The target is the transcription regulator PadR N-terminal domain-containing protein: MGAKISSDLIRGHTDTIVLAILKEGDSYGYEIYKKIIEKSEGQYELKEATLYSSFRRLEQEGCVTSYWGSETQGGRRKYYSMTASGETLYKRNRDDWEFTKEVIDKLL

The starting antibody Fv is: VH: EVQLVQSGAEVKKPGASVKVSCKASGYTFTDYGIHWVRQAPGQGLEWIGGIGFLLEEIYYRRKFQGRVTMTADTSTSTVYMELSSLRSEDTAVYYCARPLSDTLEHGFILAYWGQGTLVTVSS VL: DVQVTQSPSSLSASVGDRVTITCRSSQSLLKSNGKNTLSWYLHKPGKAPQLLIYDASTRASGVPDRFSGSGSGTDFTLTISSLQPEDFATYYCLQFKNETLTFGQGTKVEIK

Modelled complex:
Amino acid sequence: MGAKISSDLIRGHTDTIVLAILKEGDSYGYEIYKKIIEKSEGQYELKEATLYSSFRRLEQEGCVTSYWGSETQGGRRKYYSMTASGETLYKRNRDDWEFTKEVIDKLL
Amino acid sequence: EVQLVQSGAEVKKPGASVKVSCKASGYTFTDYGIHWVRQAPGQGLEWIGGIGFLLEEIYYRRKFQGRVTMTADTSTSTVYMELSSLRSEDTAVYYCARPLSDTLEHGFILAYWGQGTLVTVSS
Amino acid sequence: DVQVTQSPSSLSASVGDRVTITCRSSQSLLKSNGKNTLSWYLHKPGKAPQLLIYDASTRASGVPDRFSGSGSGTDFTLTISSLQPEDFATYYCLQFKNETLTFGQGTKVEIK
Repeated sequence: MGAKISSDLIRGHTDTIVLAILKEGDSYGYEIYKKIIEKSEGQYELKEATLYSSFRRLEQEGCVTSYWGSETQGGRRKYYSMTASGETLYKRNRDDWEFTKEVIDKLL
Repeated sequence: EVQLVQSGAEVKKPGASVKVSCKASGYTFTDYGIHWVRQAPGQGLEWIGGIGFLLEEIYYRRKFQGRVTMTADTSTSTVYMELSSLRSEDTAVYYCARPLSDTLEHGFILAYWGQGTLVTVSS
Repeated sequence: DVQVTQSPSSLSASVGDRVTITCRSSQSLLKSNGKNTLSWYLHKPGKAPQLLIYDASTRASGVPDRFSGSGSGTDFTLTISSLQPEDFATYYCLQFKNETLTFGQGTKVEIK
């Protein structure tokens, strides 16, 4: 088990991370978790409630839509799709993050 | 203390349905999923399915497709598993179980278990 | 679907014996974070199952240290280093790759 990212340092970035995953294609909660674990090499663990809050915010703001998957194996999953507004939010948040890094680097 | 308390034993005829309840206490109900596992006489443990409340994800083992429904009532912290079109081979002890933690990584590790509900299907 | 197969199906042993149970998976259970999607359970007649080991090798809270899990990928082992009278039970491995759970067929441990 490697180092984990500080919760204080990751706070406020979950929505942008979710949108980054959805930019690659529609997805559902557990699949998004698996992609986050893969991309972070296990350094960011995601609670169900944190992911749910992110989906709720993004849907309320029109940044994602949801639909039920057509699973033929007896289960069902709620899929999320990024909207044009979601892509705009993602780009803004990526730019804000780059700016934040630059400012913080000057102060450290 | 995490507790899962299940409804009492049921006796059903073939073709009927059964609805088993699992009342949770000692934790924030909606932060965790619930899984259902059964054991028929002389057989091993068999996973039936699971439900995640916040993400609205439901997982069923393929053999139960079309016969199992899982629902929840958050106001009473209770999960229900309904199995329809019962057959004699559905005679089993049915368990509900909660995951180890509220992380998605450990959402399929069954750490806390109900006491079991015997369902008997006989003609 | 991912299948898991346990060996042996049953065994008889004396108190104090070292017991080894294996679980083999039809697919690798190793995740990109280095953890395996495999857990071990103990089940006695008339009682609820009990979690013993998760992530292939991590002992659950309250489980005695005579229980240990090892292996990675497709081959896993549960070891009881010194069998006690209360360890008479059936043991199951469980995999959860791809959000579906499959138990092994079980290994019944009988005390002579």

All structures and effects described here come from computational prediction rather than measurement, and real binding may differ.

The first step pairs H:L54V with H:E105D (H: and L: mark the binder's heavy and light chains, each numbered sequentially; target residues have no prefix). This variant's affinity is estimated to be far lower than that of the starting design, which remains the reference. Originally, H:Leu54 rests against Glu48, Ala49 and Tyr52, while H:Glu105 touches Tyr33 and hydrogen-bonds to it through its backbone. Both replacements are shorter and may not reach their partners, but the variant cannot be placed reliably on the target, and neither edit can be blamed alone.

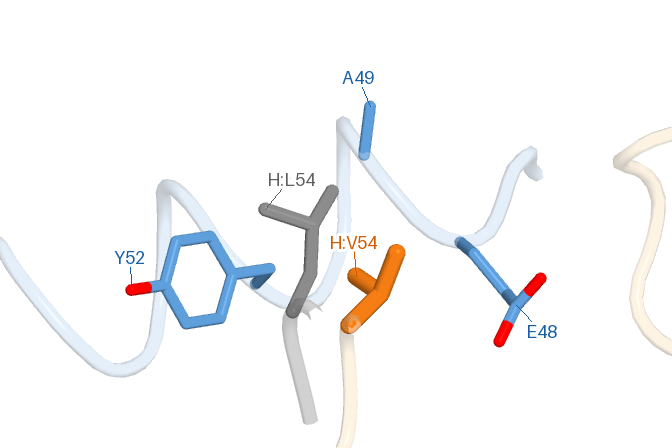
H:L54V beside Glu48, Ala49 and Tyr52, with the old side chain gray, the new one orange and target residues blue. In every panel, a dashed line is a polar contact in that particular model; the text counts only contacts that most of the models share.

The H:I58Q variant is likely to bind about as well as the reference, so it is set aside. Glutamine preserves the backbone hydrogen bond to Arg76 but gives up isoleucine's packing there, and H:Gln65 loses touch with Gly74. Those lost contacts appear to contribute little.

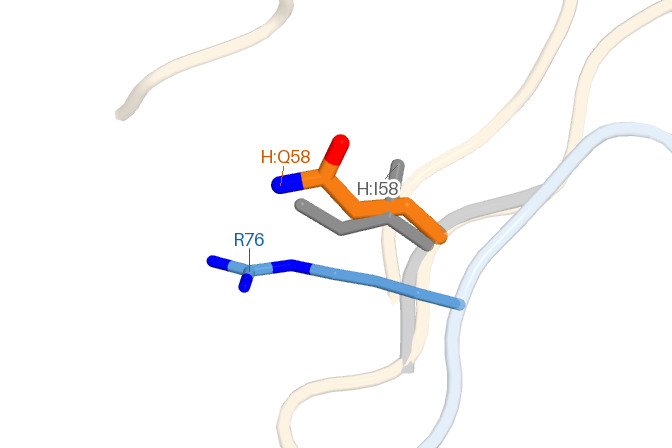
H:I58Q next to the target's Arg76.

With H:D31E, the predicted grip on the target is no tighter or looser than before, and the reference stands. H:Asp31 only grazes Glu48 and Ala49, and the longer glutamate, with the same charge, merely brushes Glu48.

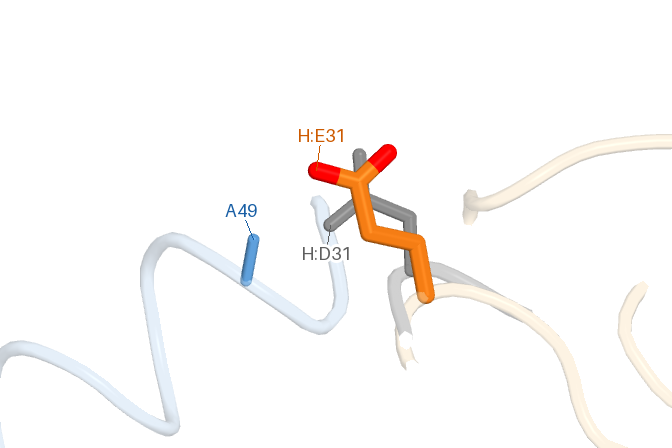
H:D31E near the target's Ala49.

With H:T103Y applied, binding is predicted to be enhanced, and this variant becomes the reference. In CDR-H3, threonine scarcely reaches Leu46 and Lys47, whereas tyrosine lies against both and against Glu45. Its broad ring may help by covering more of this target loop, though removing the β-branched threonine could also matter.

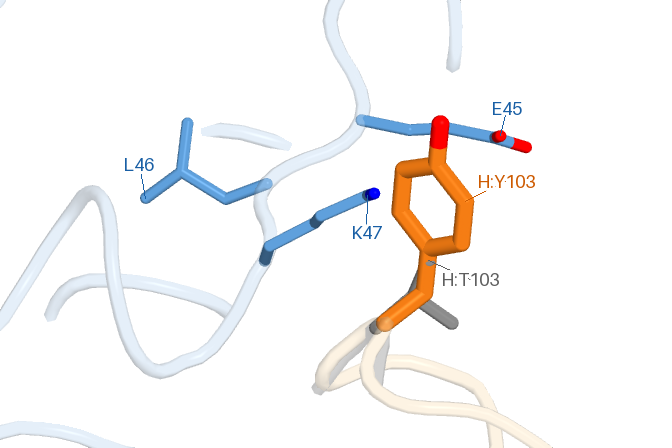
H:T103Y with the target's Glu45, Leu46 and Lys47.

Combining H:L104R with L:E99D makes modelled binding much weaker, and both edits are dropped. In the reference, H:Leu104 nestles among residues including Tyr30, Tyr33 and Leu51, while L:Glu99 hydrogen-bonds to Tyr28 and forms a salt bridge with Lys34. The variant yields no dependable bound structure. A charge in leucine's largely hydrophobic site is a plausible cause, as is shortening the acid, but this step cannot separate them.

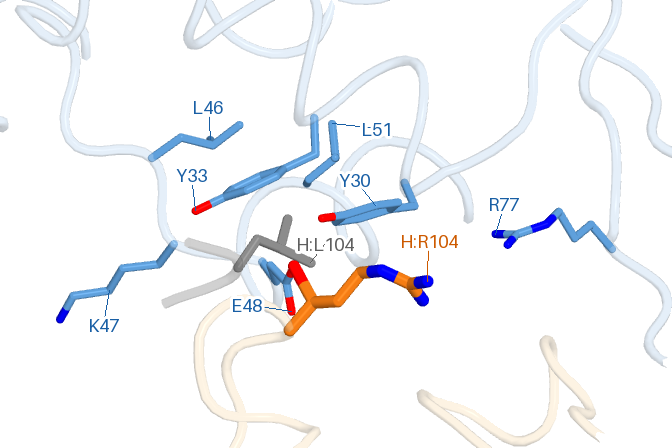
H:L104R among the target's Tyr30, Tyr33, Leu46, Glu48 and Leu51.

Applied together to the reference, H:E105L and L:K31V are expected to be binding-neutral, and neither is kept. H:Leu105 still leans on Tyr33 and removes a negative charge near Glu45, but the backbone hydrogen bond to Tyr33 disappears, so gain and loss may cancel. L:Val31 skims Ile37 much as lysine skims Tyr33. Elsewhere, L:Glu99 gains a salt bridge to Arg77.

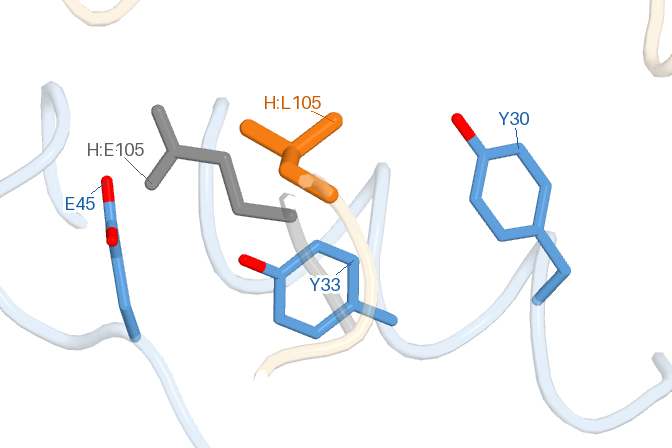
H:E105L with the target's Tyr30, Tyr33 and Glu45.

The H:Y103D variant's affinity is estimated to be close to that of the reference, which keeps its tyrosine. Aspartate abandons the packing on Glu45, Leu46 and Lys47 and finds no lasting partner, while L:Phe96 meets Tyr30 and L:Glu99 pairs with Arg77. Either these new contacts compensate, or the ring's packing is not the whole reason tyrosine outperforms threonine.

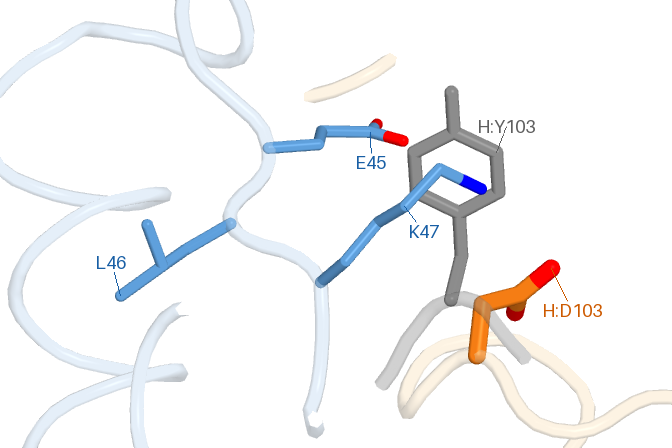
H:Y103D beside the target's Glu45, Leu46 and Lys47.

The variant carrying H:Y32R and H:L104W is predicted to bind far less avidly than the reference and is discarded. H:Tyr32 hardly reaches Glu48, and arginine makes no consistent contact. H:Trp104 stays among Tyr30, Tyr33 and Leu51 but lacks leucine's backbone hydrogen bond to Leu46, and H:Leu55 parts from Leu51. The bulky indole may crowd the site, although a cost from H:Y32R cannot be excluded.

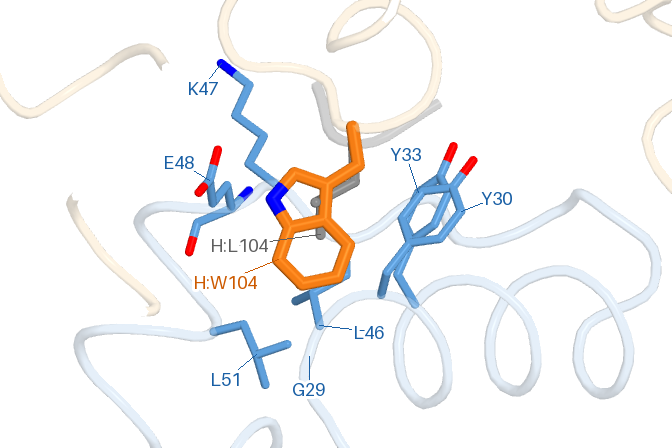
H:L104W among the target's Gly29, Tyr30, Tyr33, Leu46 and Leu51.

The H:G52M variant's computed grip is much tighter than before, making it the new reference. Glycine, with no side chain, only just approaches Glu48. Methionine extends from CDR-H2 to Tyr30, and nearby H:Leu54 gains a backbone hydrogen bond to Glu48. A flexible, nonpolar side chain suits an aromatic neighbor, and it probably fills space that glycine leaves empty.

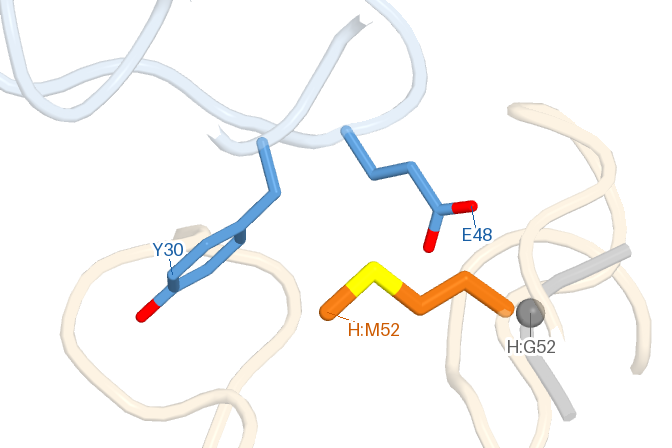
H:G52M with the target's Tyr30 and Glu48.

With H:D102Q and L:E99F applied, binding is expected to be reduced, so the reference is unchanged. H:Gln102 retains the packing on Lys47 and the backbone bond to Glu48, and L:Phe99 still touches Tyr30 and Lys34. However, the salt bridges to Lys47 and Lys34 both vanish. Since the packing survives, lost charge pairing is the likeliest explanation, with each edit's share unknown.

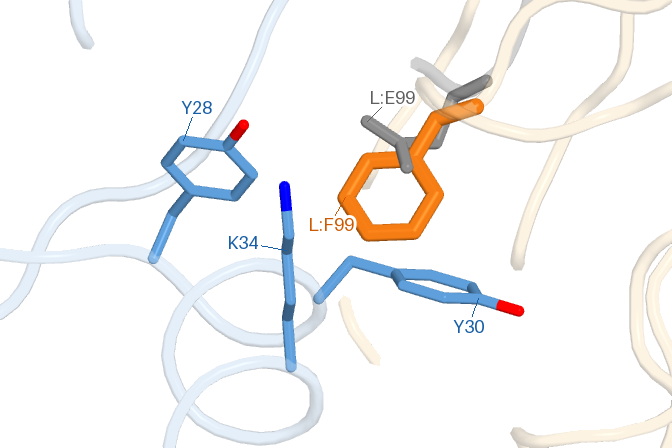
L:E99F beside the target's Tyr28, Tyr30 and Lys34.

Introducing H:Y103W with H:L104Y makes predicted binding weaker, and the pair is not carried forward. H:Trp103 trades the packing along Glu45, Leu46 and Lys47 for a backbone hydrogen bond to Glu48. H:Tyr104 adds hydrogen bonds to Tyr30 and Tyr33 but loses the one to Leu46. Meanwhile, H:Met52 leaves Tyr30, and H:Leu54 loses its bond to Glu48. The larger rings seem to shift the fit at a cost that the new contacts do not repay.

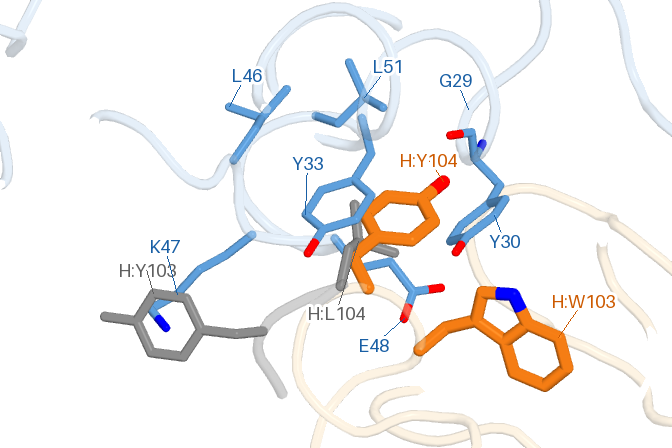
H:Y103W and H:L104Y with the target's Tyr30, Tyr33, Leu46, Lys47 and Glu48.

Applied to the reference, L:S32P is modelled as binding-neutral, and serine stays. Both residues sit against Glu38, so this spot in CDR-L1 appears to accept proline's rigidity without profiting from it.

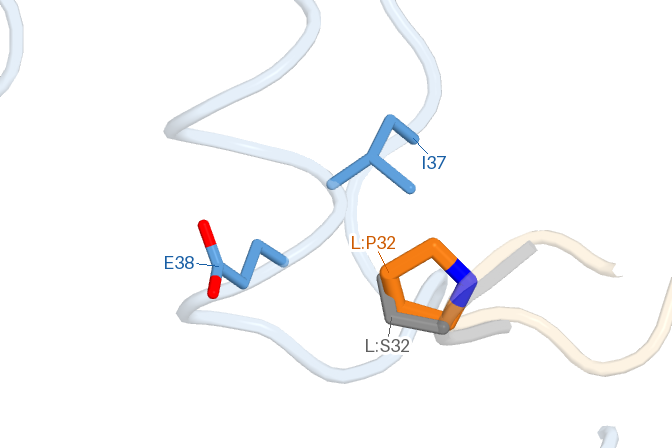
L:S32P near the target's Ile37 and Glu38.

The H:G107A variant's affinity is estimated to be higher than that of the reference, which it replaces. Glycine has no stable contact, alanine only brushes Tyr30, and H:Leu104 slips off Leu51, so the contacts do not explain the gain. One possibility is that alanine steadies CDR-H3 by restricting its backbone.

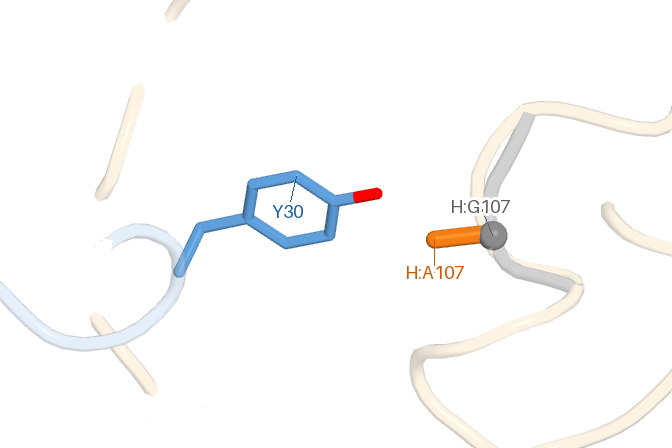
H:G107A next to the target's Tyr30.

The variant with H:I58T and L:N33Y is expected to bind more avidly than the reference, and both edits are adopted. H:Thr58 gives up packing on Gly75, keeps the backbone pairing with Arg76, and adds hydrogen bonds to the Arg76 backbone and to Arg77. Where L:Asn33 meets only Ile37, tyrosine also spreads over Glu38, Glu41 and Gly42, at the end of a helix and the adjoining loop. The added hydrogen bonding, the wider coverage or both could be responsible.

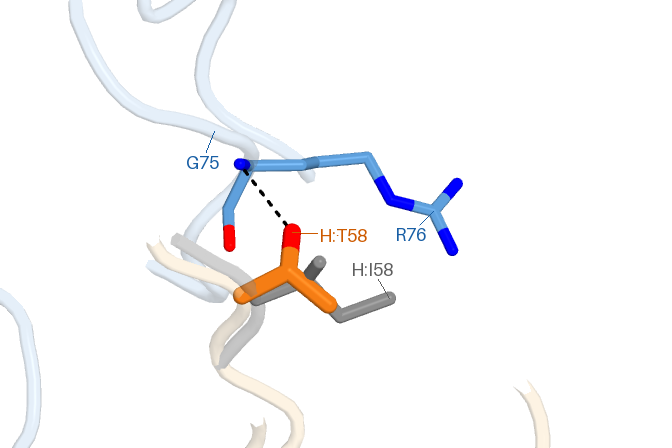
H:I58T with the target's Gly75 and Arg76.

The best design overall carries H:G52M, H:I58T, H:T103Y, H:G107A and L:N33Y. It has a confidently modelled interface and is predicted to bind far better than the starting Fv.

Its sequence is: VH: EVQLVQSGAEVKKPGASVKVSCKASGYTFTDYGIHWVRQAPGQGLEWIGGIMFLLEETYYRRKFQGRVTMTADTSTSTVYMELSSLRSEDTAVYYCARPLSDYLEHAFILAYWGQGTLVTVSS VL: DVQVTQSPSSLSASVGDRVTITCRSSQSLLKSYGKNTLSWYLHKPGKAPQLLIYDASTRASGVPDRFSGSGSGTDFTLTISSLQPEDFATYYCLQFKNETLTFGQGTKVEIK

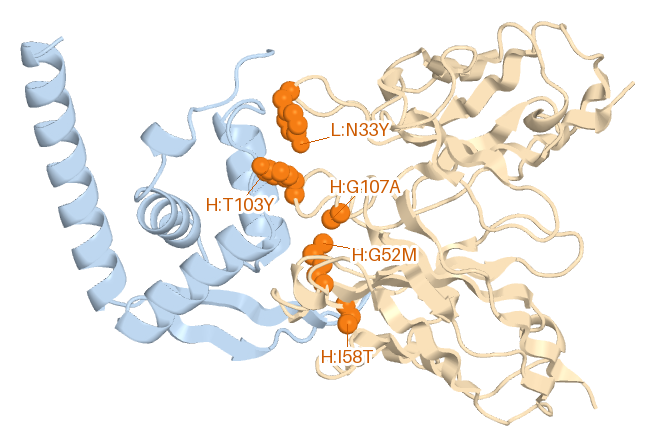
The whole final complex, with the target pale blue, the binder pale orange and side chains that differ from the start as orange spheres.

Against this target, the predictions favor a nonpolar core supplied by CDR-H2 and CDR-H3. H:Met52 and H:Phe108 meet Tyr30, H:Leu54 and H:Leu55 cover the helix from Glu48 to Phe55, and H:Leu104 fits among Tyr30, Tyr33 and Leu51 while its backbone bonds to Leu46. Methionine in place of H:Gly52 gives the clearest single gain, and alanine is preferred to glycine at H:107.

Around that core, they favor acids facing the target's lysines: H:Asp102 at Lys47, L:Glu99 at Lys34 and, though never varied, H:Glu56 at Lys78. Polar H:Thr58 along the Arg76 strand and aromatic L:Tyr33 near Ile37 are favored as a pair. At H:103, tyrosine is preferred to threonine, although aspartate does about as well.

The combinations to avoid are those that put a charged or aromatic residue at H:104, shorten H:Leu54 and H:Glu105 together, or strip the charges from both H:Asp102 and L:Glu99. The edits tried at the peripheral positions H:31, L:31 and L:32 offer no predicted advantage.